Biochemist: The target is shikimate kinase from Gammaproteobacteria: MNTLDATRSTKTAAITLIGMAGAGKSTIGVLLAKRLVKRFVDTDLVIQETEQRSLQDILNRDGYLELRAVEARVLQCVDPAGAVVATGGSAVYSVTAMAHLSSATKVVYLKVPLAEVIRRIGDYSGRGIAKPPEQSLEDTFKERQRKYERWADLTVDATRPVETVVNEICTWLKQQTRP

The starting minibinder is: QYLNFDFKKFTEEQLVKIMRGIVEDIDDEENLNLLRQMREQGFDKETFKAVAPDMSDEEVERLLSQ

This is the structural model for those sequences.
Amino acid sequence: MNTLDATRSTKTAAITLIGMAGAGKSTIGVLLAKRLVKRFVDTDLVIQETEQRSLQDILNRDGYLELRAVEARVLQCVDPAGAVVATGGSAVYSVTAMAHLSSATKVVYLKVPLAEVIRRIGDYSGRGIAKPPEQSLEDTFKERQRKYERWADLTVDATRPVETVVNEICTWLKQQTRP
Amino acid sequence: QYLNFDFKKFTEEQLVKIMRGIVEDIDDEENLNLLRQMREQGFDKETFKAVAPDMSDEEVERLLSQ
Repeated sequence: MNTLDATRSTKTAAITLIGMAGAGKSTIGVLLAKRLVKRFVDTDLVIQETEQRSLQDILNRDGYLELRAVEARVLQCVDPAGAVVATGGSAVYSVTAMAHLSSATKVVYLKVPLAEVIRRIGDYSGRGIAKPPEQSLEDTFKERQRKYERWADLTVDATRPVETVVNEICTWLKQQTRP
Repeated sequence: QYLNFDFKKFTEEQLVKIMRGIVEDIDDEENLNLLRQMREQGFDKETFKAVAPDMSDEEVERLLSQ
């Protein structure tokens, strides 16, 4: 396979990964970026770099609405073209941020049931989950699930082995001719 | 600061997602601003129904009256 053939084989759409904390967005995202020969962008890291604070520190000091606002602002500054973008779990609360990302990417929802989210993240009180303090994790999950499903171009079962999930996404992308 | 939004750059499928997001959180200031920008660009009831035929006429009228 020559260089031109390799270049043609990497004309798959750019991707935005959405889903709850613990769904595997960064792990799957890095593997996808490697497989697809694309940049990898972890928006949680971009937020922390821009703010010079951890997500949990922003949540603790400024509250969940400010964390969501910071995320929305930062997401709109990310160039999603030619990338695999892993988003934070609350990115879907901003229509403008999601519209920006979806304009240049296919949106893939890494779906994990609530029980599995709880098992994977454990004590969520230290995880920077941008939700009202009085809202249960279950109600947050249900609210977010509706939003993830609205934005998704593809929903995948992310309880499966990582390589299986990556293969499914890559196979689906080959069937897509445009972003 | 308001995002410069151009609804013509989106596919019909993407516009459905945007409009349903606006409807779900219609009291959100960002969503109201987005809807105003779309209306200023000529997004009307007929365009709305062409893009989202499963929305009721009442829901579309309520949205566009914002």

Structural biologist: All structures and binding changes here are computational predictions, not observations.

Biochemist: As a first step, does E13N+E30L+N31R raise, lower or preserve predicted binding?

Structural biologist: It lowers it sharply, leaving no reliable pose. Binder E13 sits near the target's like-charged D153, N31 grazes target V95, and E30 hydrogen-bonds to target S94 and T96. Leucine's side chain cannot make those bonds, a plausible but unisolated cause.

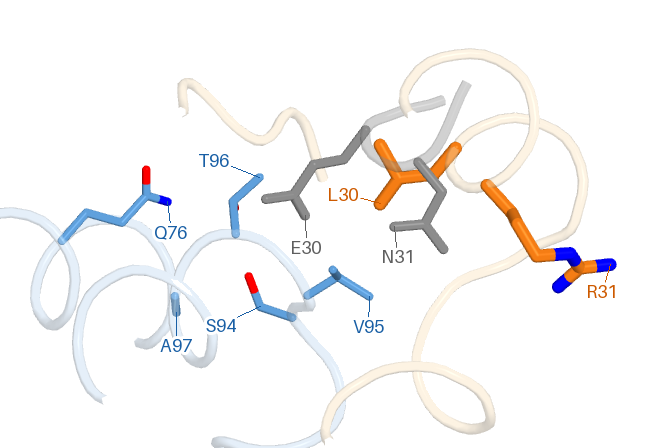
E30L and N31R overlaid on the earlier pose near target S94, V95 and T96, with old side chains gray, new ones orange and target residues blue. Each close-up shows one of several predicted models, with close polar atoms joined by dashes; a bond that most other predictions lack is treated as absent in the text.

Biochemist: Does D25Y outperform the starting design?

Structural biologist: Yes, it is predicted to bind far better and becomes the working design. This binder loop position trades a salt bridge with target K147 for packing against it. The ring may suit lysine's long hydrocarbon stem.

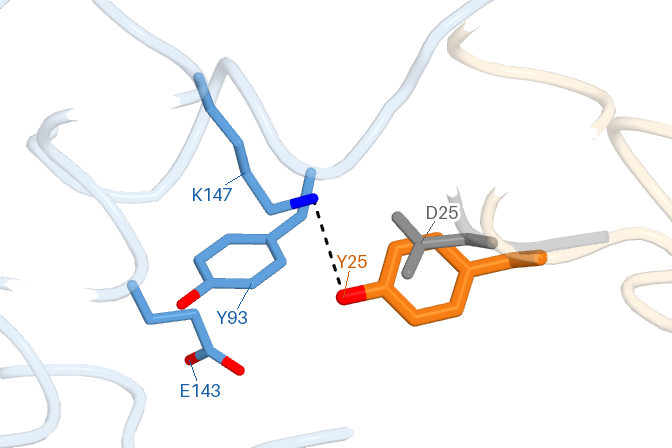
D25Y beside target Y93, E143 and K147.

Biochemist: Hypothetically, would G21A leave this binder worse at holding the target, or better?

Structural biologist: Worse, by prediction. Glycine in the binder's first helix only brushes target V95 and R150, while alanine rests against V95 and W151. The added contact does not explain the loss.

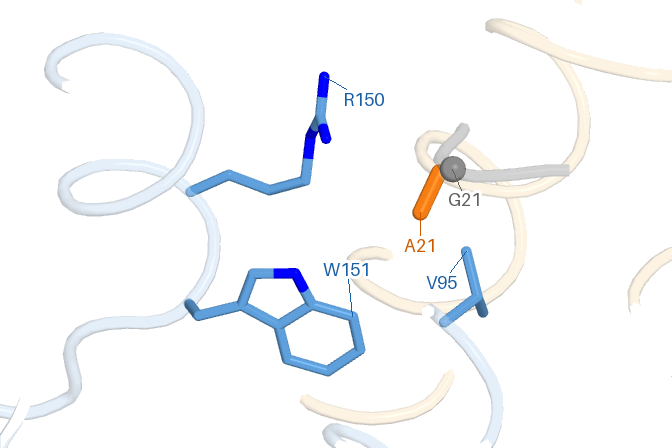
G21A with target V95, R150 and W151.

Biochemist: What is the effect of Q14R+K17R+G21A?

Structural biologist: Very unfavourable: predicted binding suffers. Binder R17 keeps lysine's contacts with target R150, W151 and D153 and adds backbone hydrogen bonds, while A21 meets target V95. Binder R14 keeps glutamine's bond to the target's S102 backbone and reaches T105 and D153, but approaches positive K106. That repulsion may contribute.

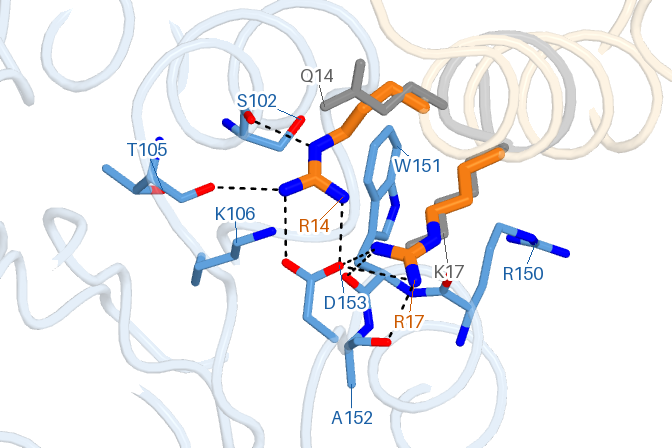
Q14R and K17R near target S102, K106, W151 and D153.

Biochemist: Does Q1N+Y2F+I18A raise, lower or preserve binding?

Structural biologist: It lowers predicted binding greatly. Binder positions 1 and 2 only skim the target, before and after. Binder I18 nestles against target V95, A99 and W151, which alanine scarcely reaches, and binder K17 stops packing against target R150. Lost hydrophobic packing is the likeliest cause.

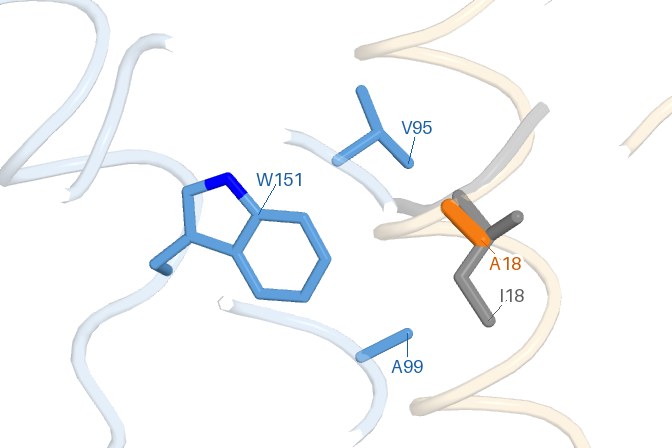
I18A facing target V95, A99 and W151.

Biochemist: Does F5Y+K17E+Y25K outperform the working design?

Structural biologist: No, it is predicted to do far worse, with no dependable pose. Binder F5 normally lies against target T96, A99 and H100. The other edits would put an acid near target D153 and a lysine near target K147, so repulsion is plausible at either site.

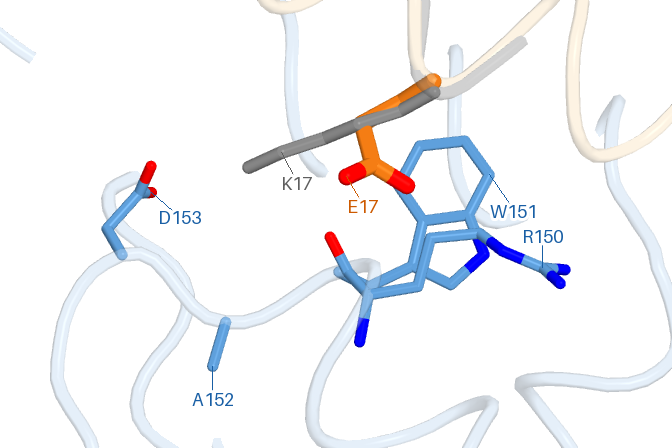
K17E overlaid on the earlier pose near target R150, W151 and D153.

Biochemist: Would F10Y give a worse binder or a better one?

Structural biologist: Much worse, in the prediction. The binder's loop ring still contacts target A99 and S103, and gains a hydrogen bond to the A99 backbone. Burying a hydroxyl might be costly, but the contacts give no clear explanation.

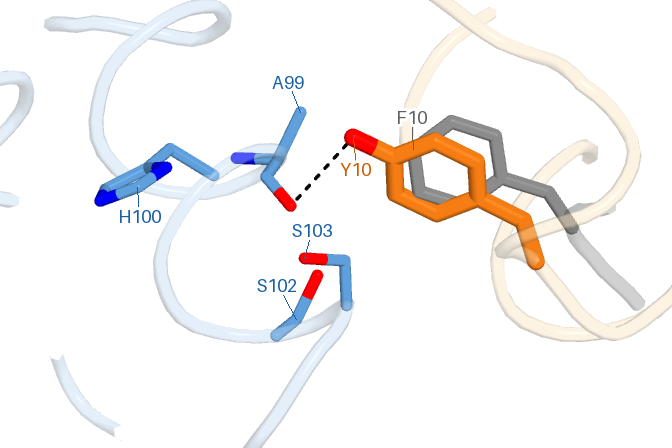
F10Y among target A99, H100, S102 and S103.

Biochemist: How would you characterise E24R?

Structural biologist: Strongly unfavourable: predicted binding suffers and the pose becomes uncertain. E24, in the binder's first helix, forms salt bridges with target K147 and R150. Arginine presumably turns that attraction into repulsion.

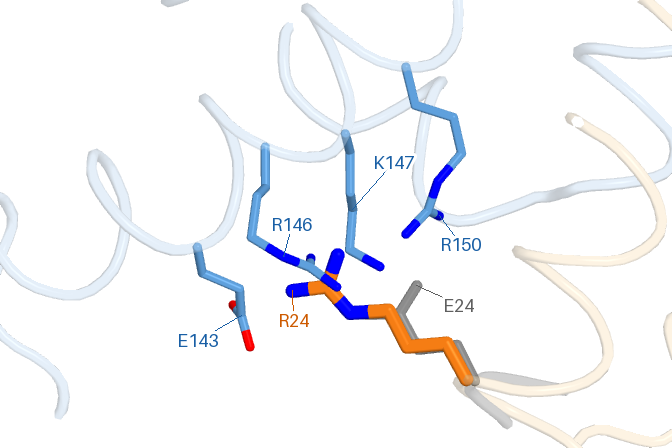
E24R overlaid on the earlier pose near target R146, K147 and R150.

Biochemist: Does E24N+E30R+L34F raise, lower or preserve binding?

Structural biologist: It lowers predicted binding steeply, and no convincing pose emerges. The binder gives up E24's charge and the E30 carboxylate that bonds to target S94 and T96. Phenylalanine also adds bulk where binder L34 meets target V95 and T96. Any of these could matter.

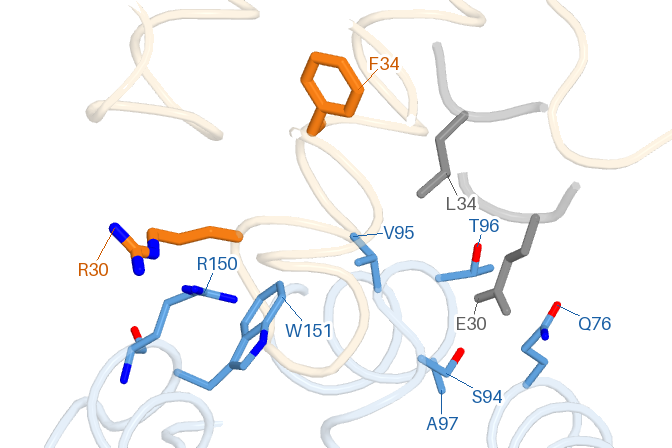
E30R and L34F overlaid on the earlier pose near target S94, V95 and T96.

Biochemist: Does K17R+R20E+G21A outperform the working design?

Structural biologist: Yes, predicted binding improves, and all these edits are carried forward. Binder R20 only grazes target R150, whereas E20 forms a salt bridge with it. Binder R17 adds bonds to the target backbone at R150 and A152, and A21 sits against target V95. K17R+G21A fares badly alongside Q14R, so R20E may be important, but it is never tested alone.

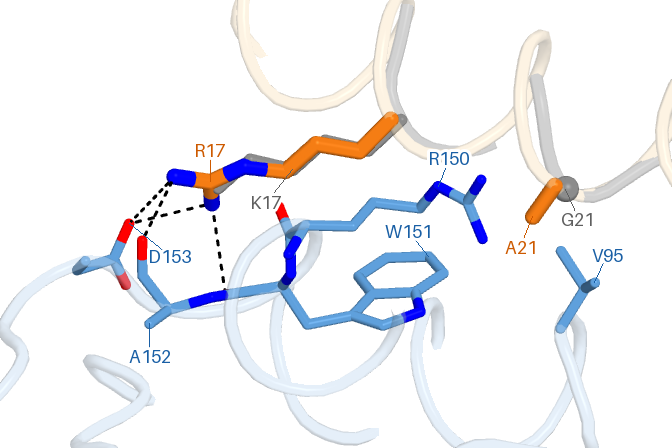
K17R and G21A with target V95, R150, W151, A152 and D153.

Biochemist: With D28S, would the design be worse at binding the target, or better?

Structural biologist: Far worse, as modelled. Neither residue in this binder loop makes lasting contact with the target, so contacts cannot explain it. Aspartate might help stabilise the start of the second helix.

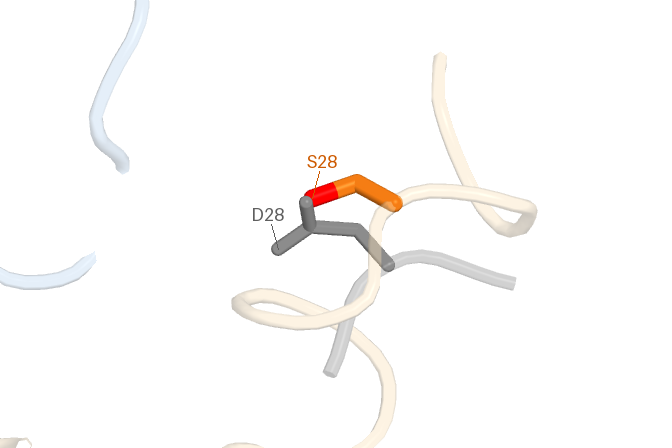
D28S, with no target residue close enough to draw.

Biochemist: What is the effect of L3P+Q14R+Y25N?

Structural biologist: Unfavourable: predicted binding suffers. Proline, lacking an amide hydrogen, loses binder L3's backbone bond to target Q76, and touches T96 instead of H100. Binder R14 again nears target K106, N25 loses tyrosine's now faint contact with target E143 and K147, and binder E30 loses its bond to the target's V95 backbone. Their shares cannot be separated.

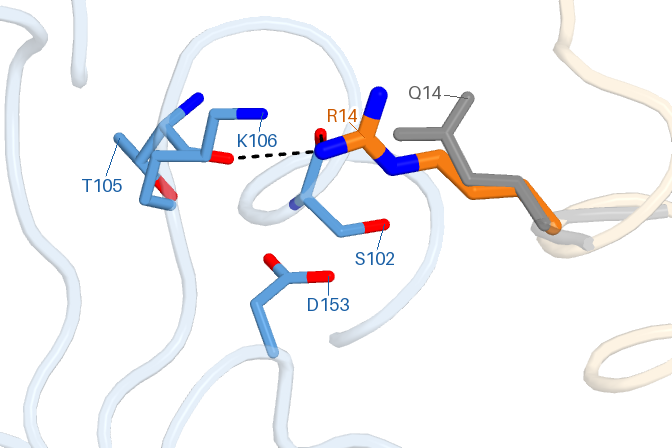
Q14R near target S102, T105, K106 and D153.

Biochemist: Does E24D raise, lower or preserve binding?

Structural biologist: It lowers predicted binding. Binder E24 now pairs with target R146, K147 and R150, while aspartate holds only R150. The charge is unchanged, so reach appears to matter too.

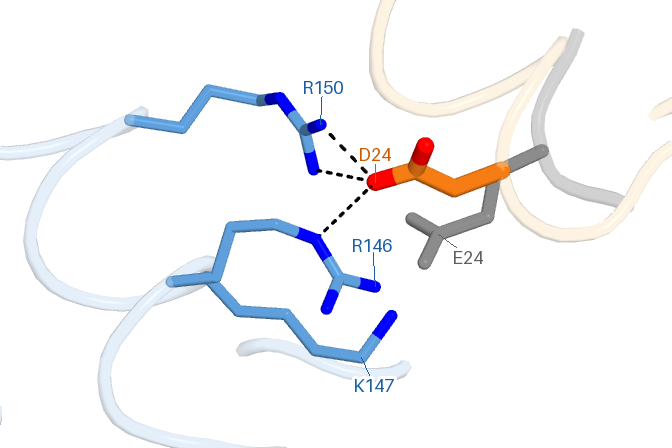
E24D facing target R146, K147 and R150.

Biochemist: Does E29P outperform the working design?

Structural biologist: No, they are predicted to perform alike, so the working design stays. Neither residue engages the target, and proline is often tolerated near a helix's start, as here. Binder E20 loses its salt bridge with target R150, which cautions against crediting that bridge too much.

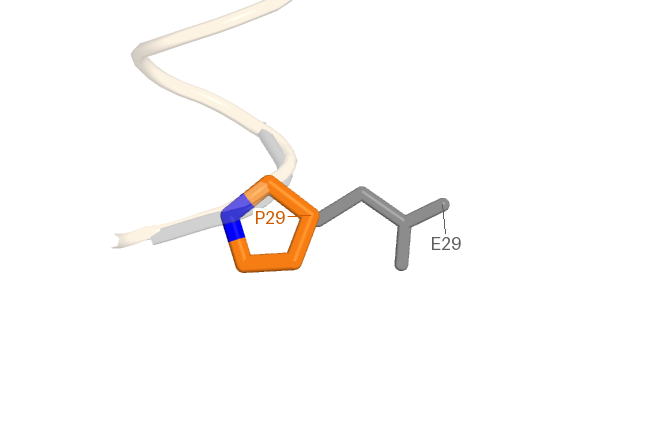
E29P, with no target residue within drawing range.

Biochemist: Would E30V leave the binder worse off or better?

Structural biologist: Much worse by prediction, with no trustworthy pose. From the second helix, binder E30 hydrogen-bonds to target S94 and T96 and the backbone of V95 and T96. Valine is short and nonpolar, so this lone edit suggests that the network anchors the binder.

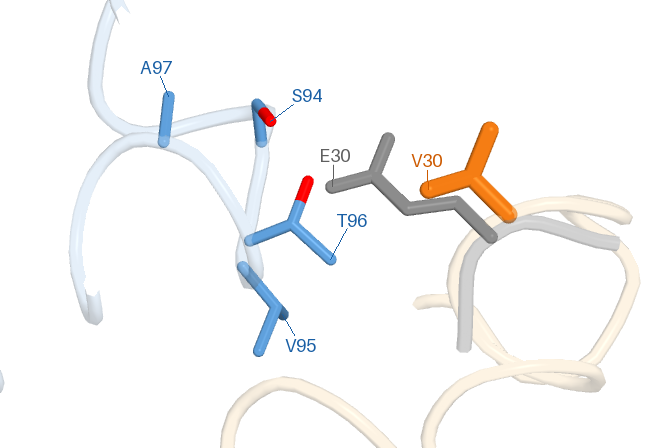
E30V overlaid on the earlier pose near target S94, V95, T96 and A97.

Biochemist: How would you characterise M55V?

Structural biologist: Highly unfavourable: predicted binding suffers, though neither residue in this binder loop steadily touches the target. Binder I22 and L34 gain contact with target V95 and T96, respectively, but binder L3 loses target H100 and its Q76 bond, and binder F5 leaves T96. Altered internal packing may shift the binding face.

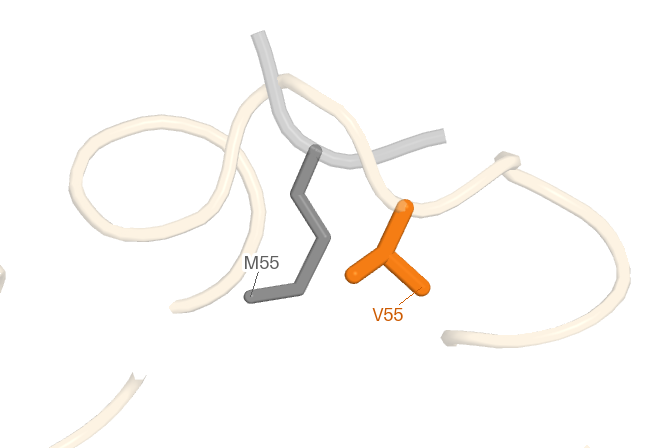
M55V, with the old binder overlaid on the new pose and no target residue close enough to draw.

Biochemist: Does N31Y raise, lower or preserve binding?

Structural biologist: It lowers predicted binding drastically, and no clear pose forms. N31, in the binder's second helix, only brushes target V95, so there may be no room for a ring.

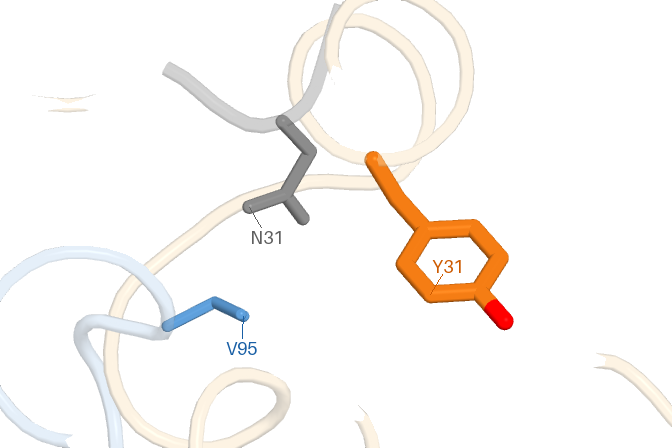
N31Y overlaid on the earlier pose beside target V95.

Biochemist: Does N31W outperform the working design?

Structural biologist: No, it is predicted to fall far short, again without a reliable pose. Tryptophan is bulkier still beside target V95. Crowding would fit the tyrosine and arginine variants too, though it remains an inference.

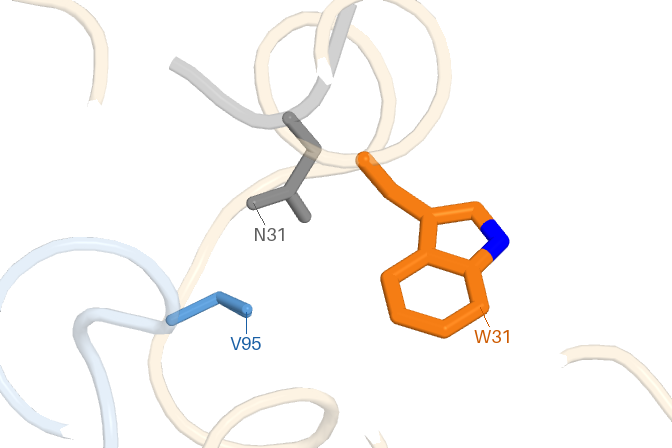
N31W overlaid on the earlier pose beside target V95.

Biochemist: Which design is best overall?

Structural biologist: The one carrying K17R+R20E+G21A+D25Y, with a confidently modelled interface and far better predicted binding than the start: QYLNFDFKKFTEEQLVRIMEAIVEYIDDEENLNLLRQMREQGFDKETFKAVAPDMSDEEVERLLSQ

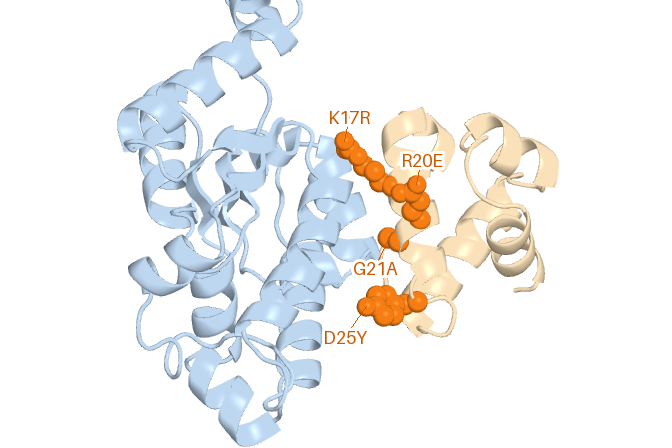
The final complex, with the target pale blue, the binder pale orange and side chains that differ from the start as orange spheres.

Biochemist: What does this target want from a binder?

Structural biologist: The predictions favor hydrophobic side chains, binder L3, F5, F10, I18 and L34, over the target surface formed by V95, T96, A99, H100 and W151. Polar anchors surround them: binder E30 at target S94 and T96, Q14 at the target's S102 backbone, and L3's backbone at target Q76. Binder position 17 suits a positive residue that reaches target D153.

The target's basic patch of R146, K147 and R150 favors glutamate's charge and length at binder position 24, with tyrosine preferred over aspartate at 25. Binder E20 and A21 are supported only as a package with R17.

The predictions argue against positive charge at binder position 24, nonpolar residues at 30, bulk at 31 and a hydroxyl on F10, and less conclusively against arginine at 14 or shrinking I18. They also favor keeping binder D28 and M55, although neither steadily touches the target.